Biochemist: The target is the beta subunit of the electron transfer flavoprotein, and the binder is a nanobody. Each chain is numbered sequentially, not by an antibody scheme.
Target sequence: MSEKFIVMTYRKNRGNLVPGEMRQASNPISAERIAGAMAPRFAGVAAYAVQVDEETGDMTEPRLLARHGEIADLLAA
Starting design: EVQLVESGGGLVQAGESLRLSCAASGSTYEILSMGWYRQPPGKQREGVAAIVLDVLIVYAESVKGRFAISKANAKNTVYLQMNSLRPEDTAVYYCKVYTEEGTYWGQGTQVTVSS

Structure prediction before any mutation:
């Protein structure tokens, strides 16, 4: 397991927020800066720290680093 | 129009395991996220686990370490392996799919865990 940093975009789809794109960043400061730079173009942008299983590539345990605009709770019903 | 078919529910005793599956069909749009939600008796529906953009996996705190979500990409099918089941896991379990066109819910499958 290793810690990585990602930026995820959110867009509206018929009134619902849905995830759009994901990018990796090299460090938490870069993730926050990228999220801020992308924010005007999307309904929302979030930067997260995640744990990566290097054998499977799965990312887990997202921790919010920065929030711009509208973002979704990833488990919201 | 997306069709979701859940299966694998049933009645088990505490400590046992079940594997749920949800097959998505009929979508002409890319599937962005698939997940499992549950509605316990007399309670509101709550999130259990999701795979977002095929790579980000999220679990509810109450199921971490016991449940595992996975996806078979060739079949647009998501699975929920539920181990060490407890009576409080008793619920109707629903599959939810996000696409570029909209979100879709399955009809649900009952899971009952007796003590």
């Amino acid at each position: 397991m290793s810690e990585k940093f990602i930026v995820m975009t959110y867009r509206k789809n018929r009134g619902n927020l849905v995830p759009g794109e994901m990018r990796q960043a090299s460090n938490p400061i870069s993730a926050e800066r990228i999220a801020g730079a992308m924010a005007p173009r999307f309904a929302g942008v979030a930067a997260y720290a995640v744990q990566v299983d290097e054998e499977t590539g799965d990312m887990t345990e997202p921790r919010l680093l920065a929030r711009h605009g509208e973002i979704a709770d990833l488990l919201a019903a | 129009e997306v069709q979701l078919v859940e299966s694998g529910g049933g009645l088990v005793q505490a400590g046992e395991s079940l594997r749920l599956s949800c097959a998505a069909s009929g979508s002409t749009y890319e599937i962005l996220s698939m997940g499992w939600y549950r509605q316990p008796p007399g309670k509101q529906r709550e999130g259990v686990a999701a795979i977002v953009l095929d790579v980000l996996i999220v679990y509810a705190e109450s199921v971490k370490g016991r449940f595992a979500i996975s996806k078979a990409n060739a079949k647009n099918t998501v699975y929920l392996q539920m181990n060490s089941l407890r009576p409080e896991d008793t619920a109707v379990y629903y599959c939810k799919v996000y696409t570029e066109e909209g979100t879709y819910w399955g009809q649900g499958t009952q899971v009952t865990v007796s003590s």
How does the starting design sit, and where do the outcomes come from?

Structural biologist: Both are computed, not measured: a structure prediction model builds each complex, and each effect comes from comparing how its interfaces score. Whether any design really binds is unknown.

In the starting model, CDR2 does most of the work. Its Val52, Leu53, Val55, Leu56 and Val58 cover a greasy target surface that includes Met8, Pro19, Met22, Met59, Pro62, Leu74 and Leu75. The backbones of Val55 and Ile57 hydrogen-bond to the backbone of target Met59. In CDR1, Leu32 meets target Val18. In CDR3, Tyr98 meets Val18 too, the Lys96 side chain hydrogen-bonds to the backbone of Ala76, the Glu100 backbone bonds to Asn13, and Glu101 forms a salt bridge with Arg14. Framework residues Tyr37, Arg45 and Trp105 line the edge near Ala77.

Biochemist: Take I57L/T99D first. Ile57 touches target Asp58 and Thr60 besides its Met59 backbone bond, and Thr99 only grazes Asn13. In what direction, if any, would the pair move binding?

Structural biologist: Upward, by prediction, so both mutations enter the current lead. Leu57 keeps every contact Ile57 had, while Asp99 makes no lasting one. Val58 loses Pro62, and the Glu100 backbone loses Asn13. The contacts don't explain the gain, and neither mutation can claim it alone.

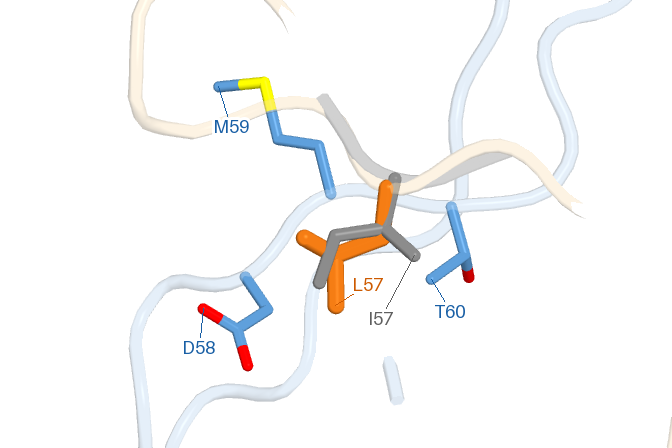
I57L beside target Asp58, Met59 and Thr60, with the old side chain in gray, the new one in orange and the target in blue. Each close-up shows one of several predicted models, with close polar atoms joined by dashes; the text counts only contacts that most of the models share.

Biochemist: Next is V58I/Y98R/E100D. Val58 sits against Leu74 and Leu75, Tyr98 against Val18, and Glu100 now only brushes Asn13. Does this variant lose affinity for the target?

Structural biologist: No, it is predicted to gain affinity, and all three mutations are carried forward. Ile58 regains Pro62 and keeps both leucines. The Arg98 side chain hydrogen-bonds to the backbone of Leu17 while still touching Val18. Asp100 forms a salt bridge with Arg11, and its backbone bonds to Asn13. The new charge pair probably helps, but the three changes aren't separated.

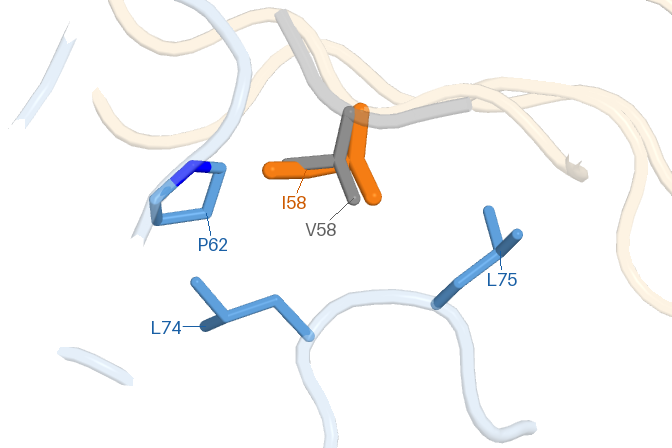
V58I beside target Pro62, Leu74 and Leu75.

Biochemist: Consider T28I/V55T/L57P. Thr28 touches nothing on the target. Val55 meets Met22 and Met59, Leu57 meets Asp58 and Thr60, and both share backbone bonds with Met59. Should I prioritize this design when choosing which binders to make?

Structural biologist: No, deprioritize it; predicted binding falls sharply, and the current lead stands. Thr55 keeps only Met22, Pro57 keeps only Met59, and both backbone bonds are gone. Proline has no backbone N–H, so it is a likely culprit in a stretch held by backbone bonds, though the mutations came together.

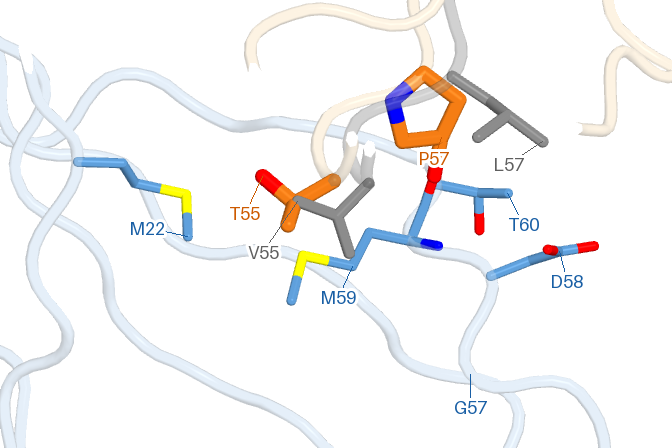
L57P and V55T beside target Met22, Gly57, Asp58, Met59 and Thr60.

Biochemist: What about V52I/L57H? Val52 contacts Met8, Pro19 and Leu74, and Leu57 has its usual Asp58, Thr60 and Met59 contacts. Is the pair harmful or helpful to the complex?

Structural biologist: Neither; it is predicted to be roughly neutral, so the current lead stays as it is. Ile52 gives up Met8 but keeps Pro19 and Leu74, and His57 retains all of Leu57's contacts. Isoleucine is only slightly larger than valine and just as greasy, which may be why position 52 accepts it.

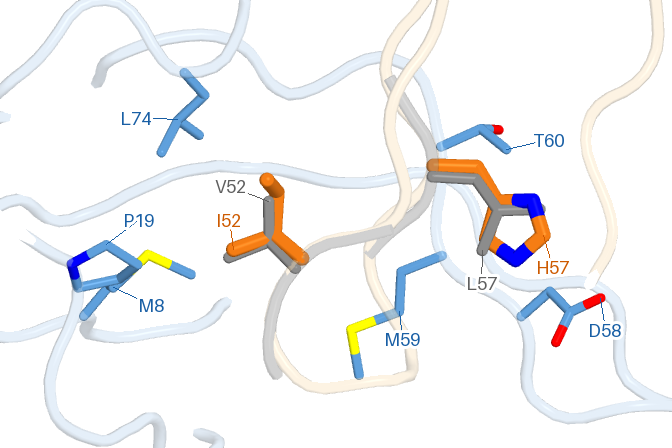
L57H and V52I beside target Met8, Pro19, Asp58, Met59, Thr60 and Leu74.

Biochemist: Now I58N/D100N. Ile58 lies against Pro62, Leu74 and Leu75, while Asp100 has its Arg11 salt bridge and its backbone bond to Asn13. Which way does binding go, if it moves?

Structural biologist: Downward, and by a large predicted margin; neither mutation is kept. Asn58 still reaches the same three residues, and Asn100 keeps a hydrogen bond to Arg11 but no salt bridge. The likely problem is chemical: one amide puts polarity among greasy residues, and the other removes a charge facing an arginine. Their shares can't be split.

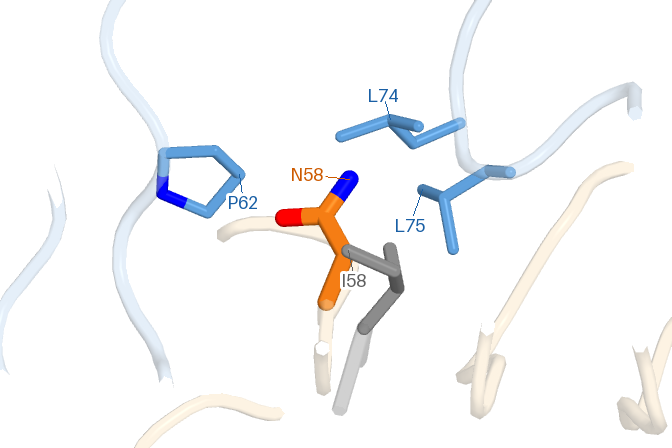
I58N beside target Pro62, Leu74 and Leu75.

Biochemist: Try V52Y/L56N. Val52 touches Met8, Pro19 and Leu74; Leu56 touches Met59 and Pro62. Does this variant lose affinity?

Structural biologist: Yes, a large loss is predicted, and the current lead is unchanged. The model can't place this complex reliably, so its new contacts aren't worth reading. Tyrosine is much bulkier than valine, and asparagine is polar where leucine was greasy; either could upset this surface.

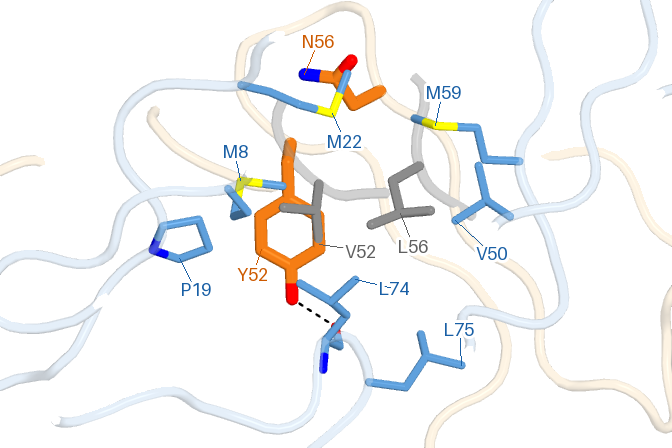
L56N and V52Y beside target Met8, Pro19, Met22, Val50, Met59, Leu74 and Leu75.

Biochemist: L53F/L57M/D99S changes three loop residues. Leu53 covers Met8, Pro19, Glu21 and Met22, Leu57 has its familiar contacts, and Asp99 grazes Asn13. Does it deserve priority for making?

Structural biologist: No, leave it down the list; binding is predicted to fall, and nothing carries over. Phe53 keeps Leu53's contacts and adds Gly20. Met57 loses Thr60 but holds Asp58 and the Met59 backbone bond, and Ser99 still only grazes Asn13. Those contacts don't account for the drop, and no single mutation can be blamed.

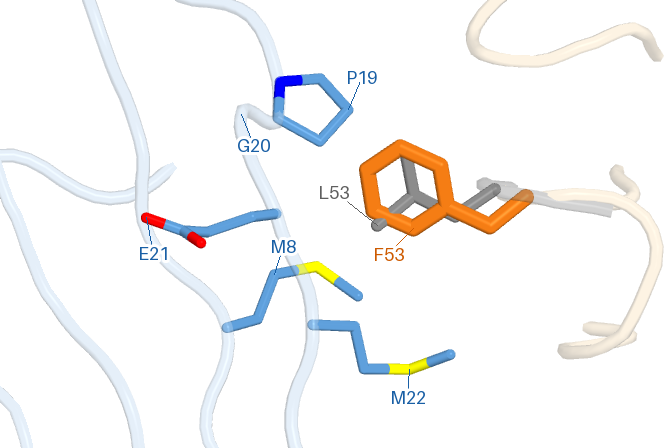
L53F beside target Met8, Pro19, Gly20, Glu21 and Met22.

Biochemist: How about V52L/L57F/G102A? Val52 and Leu57 have the contacts already described, and Gly102 has none. Harmful or helpful?

Structural biologist: Harmful, according to the model, so the current lead remains. Leu52 loses Met8 and Pro19 and just skims Leu74. Phe57 drops Thr60, Ala102 touches nothing, and nearby Leu53 loses Glu21. Valine and isoleucine branch right beside the backbone, whereas leucine branches one carbon further out; that difference may matter at 52, but the other changes cloud it.

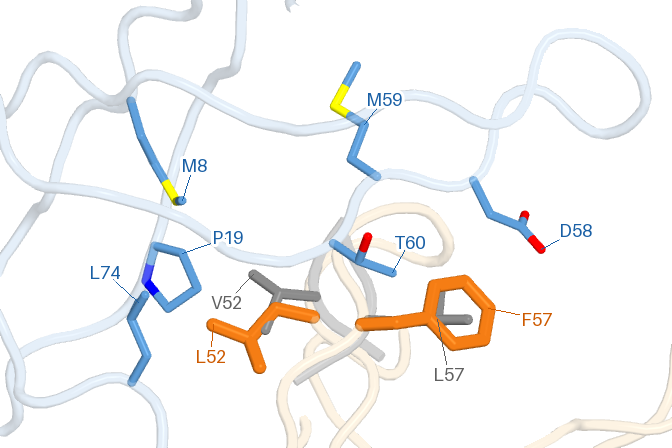
L57F and V52L beside target Met8, Pro19, Asp58, Met59, Thr60 and Leu74.

Biochemist: Then I58F/D99T. Ile58 rests on Pro62, Leu74 and Leu75, and Asp99 grazes Asn13. Would this shift binding up, down or not at all?

Structural biologist: Down, with a large predicted loss, so both mutations are dropped. Phe58 touches the same three residues, and Thr99 now brushes Val18. Around them, Tyr37 switches its hydrogen bond from the backbone of Ala76 to that of Leu74, Leu32 gains Pro19, Leu56 gains Met8 and Leu53 loses Met22. Those shifts suggest that the larger ring disturbs the fit.

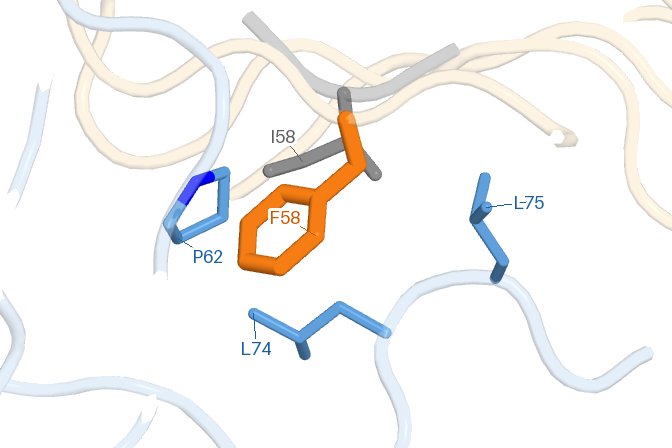
I58F beside target Pro62, Leu74 and Leu75.

Biochemist: I58M/R98F revisits that position. Ile58 has the same three neighbors, and Arg98 bonds to the Leu17 backbone and touches Val18. Is affinity lost here?

Structural biologist: Yes, some loss is predicted, and the current lead holds. Met58 keeps all three neighbors, and Phe98 keeps Val18 without the Leu17 bond. At the framework edge, Tyr37 loses its contact and hydrogen bond with Ala76, Trp105 leaves Ala77, and Arg45 moves onto it. Losing the Tyr37 bond is a plausible cost, but which mutation causes it is unclear.

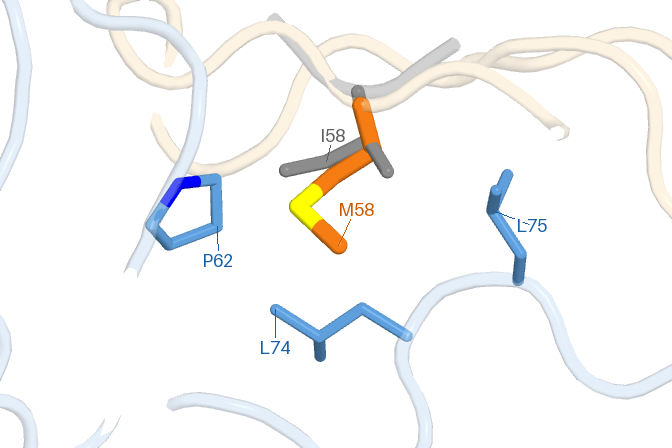
I58M beside target Pro62, Leu74 and Leu75.

Biochemist: L32D/L56Y touches CDR1 and CDR2. Leu32 meets Val18, and Leu56 meets Met59 and Pro62. Is it one to prioritize?

Structural biologist: No, put it low; predicted binding falls steeply, and neither mutation is adopted. Again the model finds no placement it trusts, so there are no new contacts to interpret. A likely factor is Asp32, which would bring a negative charge to a spot where leucine met a greasy valine. Tyr56 may contribute as well.

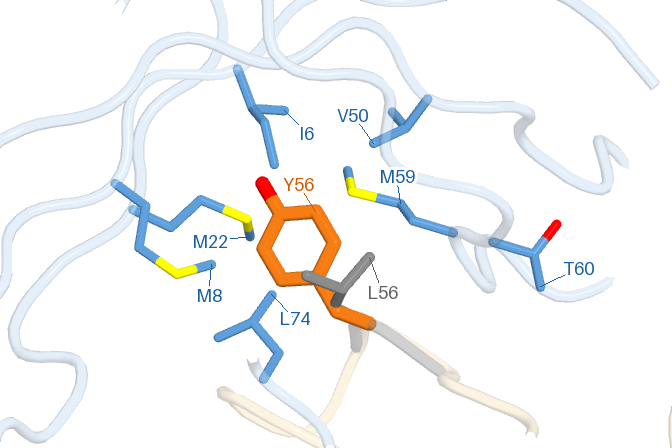
L56Y laid onto the earlier design's pose, beside target Ile6, Met8, Met22, Val50, Met59, Thr60 and Leu74.

Biochemist: And V52M/D100G? Val52 covers Met8, Pro19 and Leu74, while Asp100 pairs with Arg11 and bonds to Asn13 through its backbone. Does it help or harm the complex?

Structural biologist: It harms it, with a large predicted drop, and the current lead stays put. Met52 keeps Pro19 and Leu74, just as Ile52 did in a neutral design. Gly100 keeps the backbone bond but, having no side chain, loses the salt bridge. That makes the missing charge a reasonable suspect, though Leu53 also loses Glu21 and Met22, and Ile58 loses Pro62.

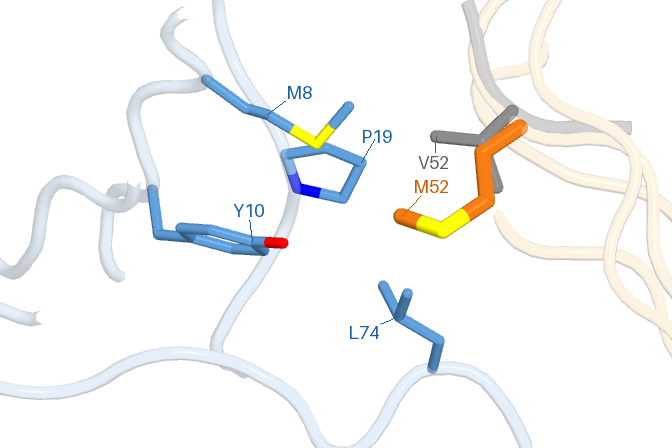
V52M beside target Met8, Tyr10, Pro19 and Leu74.

Biochemist: L57A/I58V/D99T mostly trims side chains. Leu57 touches Asp58 and Thr60, Ile58 touches Pro62, Leu74 and Leu75, and Asp99 grazes Asn13. In which direction does binding move, if any?

Structural biologist: No clear direction; it is predicted to stay about level, so the current lead is kept. Ala57 retains the Met59 backbone bond and adds one from its own backbone to Thr60. Val58 holds Pro62 and Leu74 but not Leu75, and Thr99 still grazes Asn13. Valine is greasy and branched like isoleucine, which may explain why 58 accepts it.

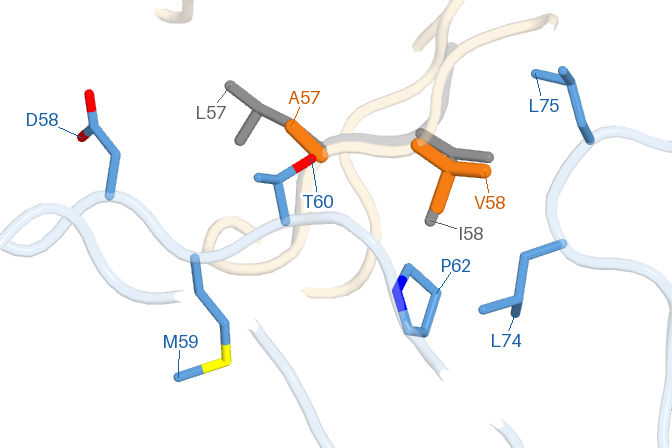
L57A and I58V beside target Asp58, Met59, Thr60, Pro62, Leu74 and Leu75.

Biochemist: Now D54G/R98I. Asp54 has no target contact, while Arg98 bonds to the backbone of Leu17 and touches Val18. Does the variant lose affinity?

Structural biologist: No, affinity is predicted to rise, and both mutations join the current lead. Ile98 keeps Val18 but gives up the Leu17 bond, Gly54 touches nothing, and Lys64 gains a salt bridge with Glu61. A greasy side chain suits Val18, which may help, but the contribution of D54G is unresolved.

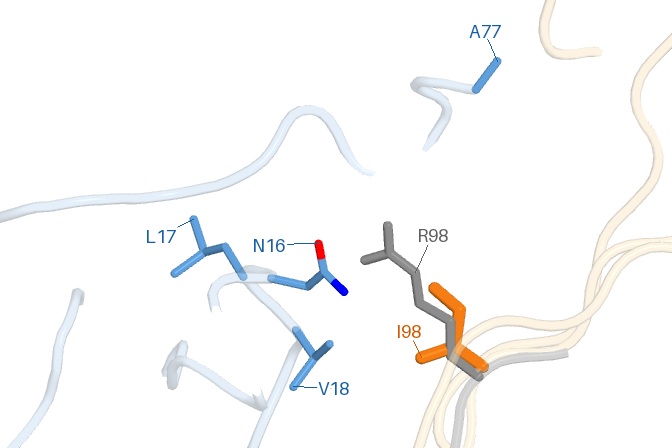
R98I beside target Asn16, Leu17, Val18 and Ala77.

Biochemist: E30P/V55T works from that new lead. Glu30 is free of the target; Val55 touches Met22 and Met59 and has its backbone bond to Met59. Is this a priority to make?

Structural biologist: No particular reason; predicted binding is about unchanged, and the lead isn't replaced. Pro30 makes no contact. Thr55 keeps Met22 and the backbone bond but not the side-chain contact with Met59. The Lys64–Glu61 salt bridge also disappears, so it doesn't look essential. Threonine is close to valine in size and shape, which probably explains the tolerance.

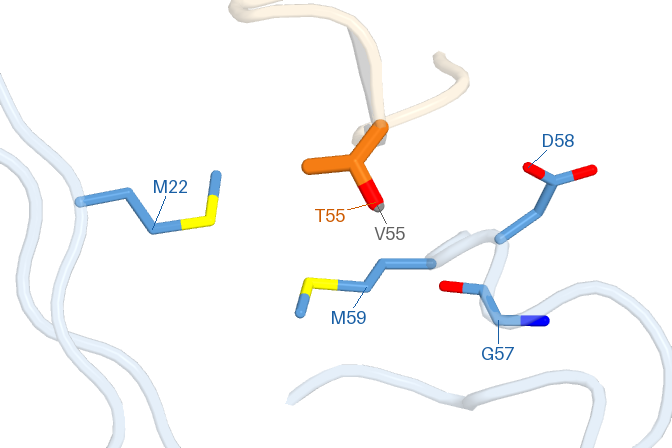
V55T beside target Met22, Gly57, Asp58 and Met59.

Biochemist: Pair V55T with T28I instead. Thr28 has no target contact, and Val55 is as before. Helpful or harmful?

Structural biologist: Neither, by prediction; it is roughly neutral and isn't carried forward. Ile28 stays clear of the target. Thr55 keeps Met22 and the backbone bond, and its side chain adds a hydrogen bond to the backbone of Gly57, perhaps offsetting the lost Met59 contact. These same two mutations accompanied L57P in the design that fell sharply, which strengthens the case against proline, although the lead was different then.

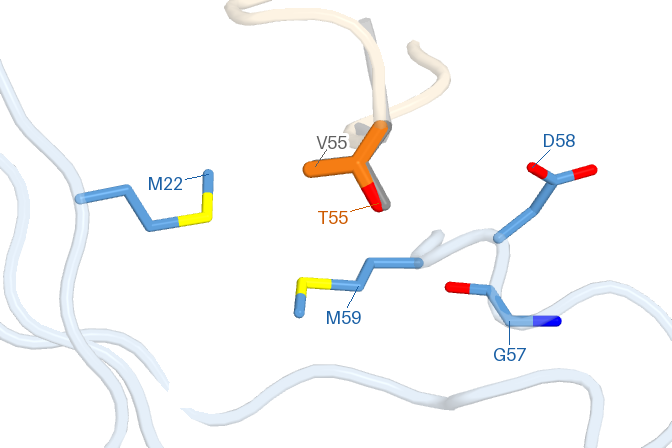
V55T, from the design that pairs it with T28I, beside target Met22, Gly57, Asp58 and Met59.

Biochemist: Add a third: T28I/S33L/V55T. Ser33, like Thr28, doesn't touch the target, and Val55 has its usual contacts. Where does binding go?

Structural biologist: Nowhere much; the prediction is about level, and the current lead remains. Leu33 just skims Leu74, and Ile28 touches nothing. Thr55 again keeps Met22 and the backbone bond. Tyr37 gains a hydrogen bond to the Leu74 backbone and Arg45 reaches Ala77, while Ile58 loses Pro62. Such a slight new contact from Leu33 would be expected to add little.

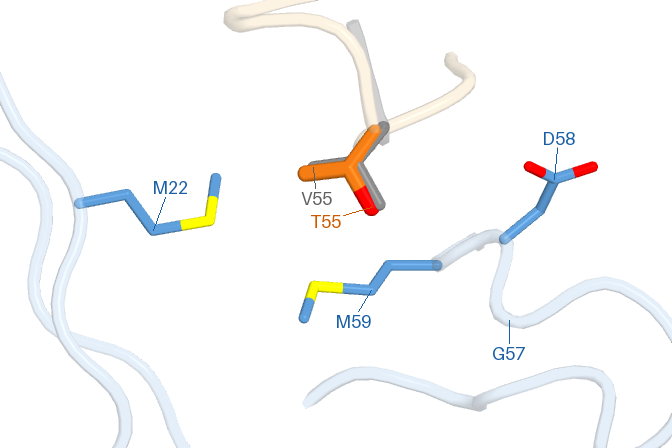
V55T, from the design that also carries T28I and S33L, beside target Met22, Gly57, Asp58 and Met59.

Biochemist: Finally, L56F/K96E/D100Q. Leu56 touches Met59 and Pro62, the Lys96 side chain bonds to the Ala76 backbone, and Asp100 pairs with Arg11 and bonds to Asn13. Is affinity lost?

Structural biologist: Yes, and the predicted loss is large, so the current lead stands. Phe56 actually gains Met8, Val50 and Leu74. But Glu96 makes no lasting contact, and Gln100 keeps only its backbone bond to Asn13. Losing two polar anchors probably outweighs the extra greasy contact, though the three effects aren't separated.

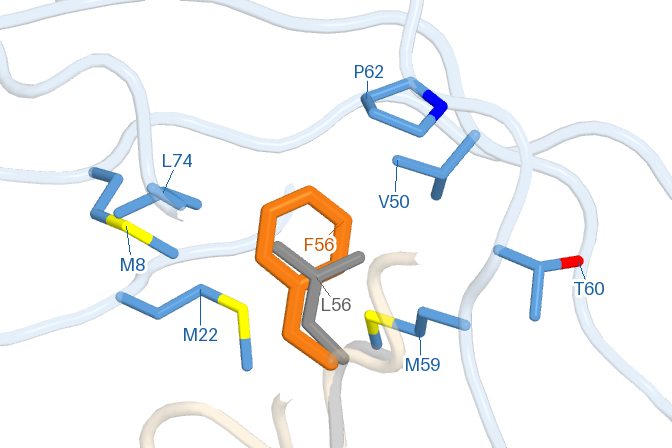
L56F beside target Met8, Met22, Val50, Met59, Thr60, Pro62 and Leu74.

Biochemist: Which design ends up best overall?

Structural biologist: The one that D54G/R98I produced. Relative to the start it carries D54G, I57L, V58I, Y98I, T99D and E100D, and it is predicted to be far better, with a confidently modelled interface.
Final design: EVQLVESGGGLVQAGESLRLSCAASGSTYEILSMGWYRQPPGKQREGVAAIVLGVLLIYAESVKGRFAISKANAKNTVYLQMNSLRPEDTAVYYCKVIDDEGTYWGQGTQVTVSS

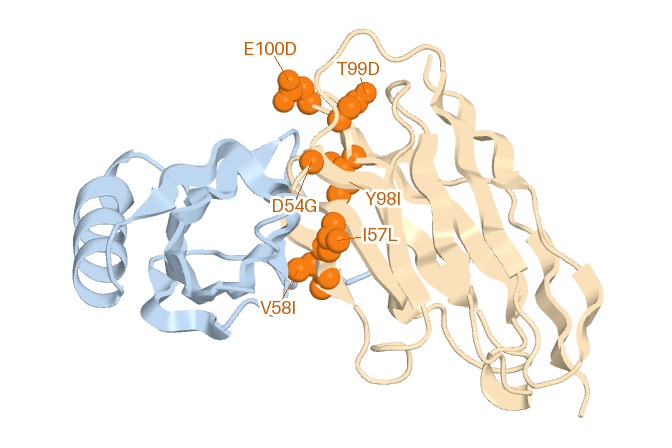
The whole final complex, with the target in pale blue, the binder in pale orange and the side chains that differ from the start as orange spheres.

Biochemist: So what does this target want from a binder?

Structural biologist: The predictions favor a greasy CDR2 of modest size. At 58, isoleucine or valine suits Pro62 and Leu74, while designs with asparagine, phenylalanine or methionine there all fall. At 52, valine or isoleucine looks safest; designs with leucine, methionine or tyrosine do worse. Leucine is the choice to keep at 56 and 53, since every replacement tried there sits in a weaker design, always alongside other mutations. Position 55 takes valine or threonine. Position 57 is forgiving, with leucine, histidine and alanine all usable, but avoid proline, because the backbone bonds to Met59 seem to matter.

In CDR3, keep aspartate at 100 to face Arg11; the designs with asparagine, glycine or glutamine there all drop sharply, though never with that change alone. Keep Lys96 for the Ala76 backbone, and a greasy residue such as isoleucine at 98 for Val18. Leu32 also belongs against Val18, and a negative charge there looks risky. Above all, don't just count contacts: Phe53 and Phe56 both gain some, in designs predicted to bind less well.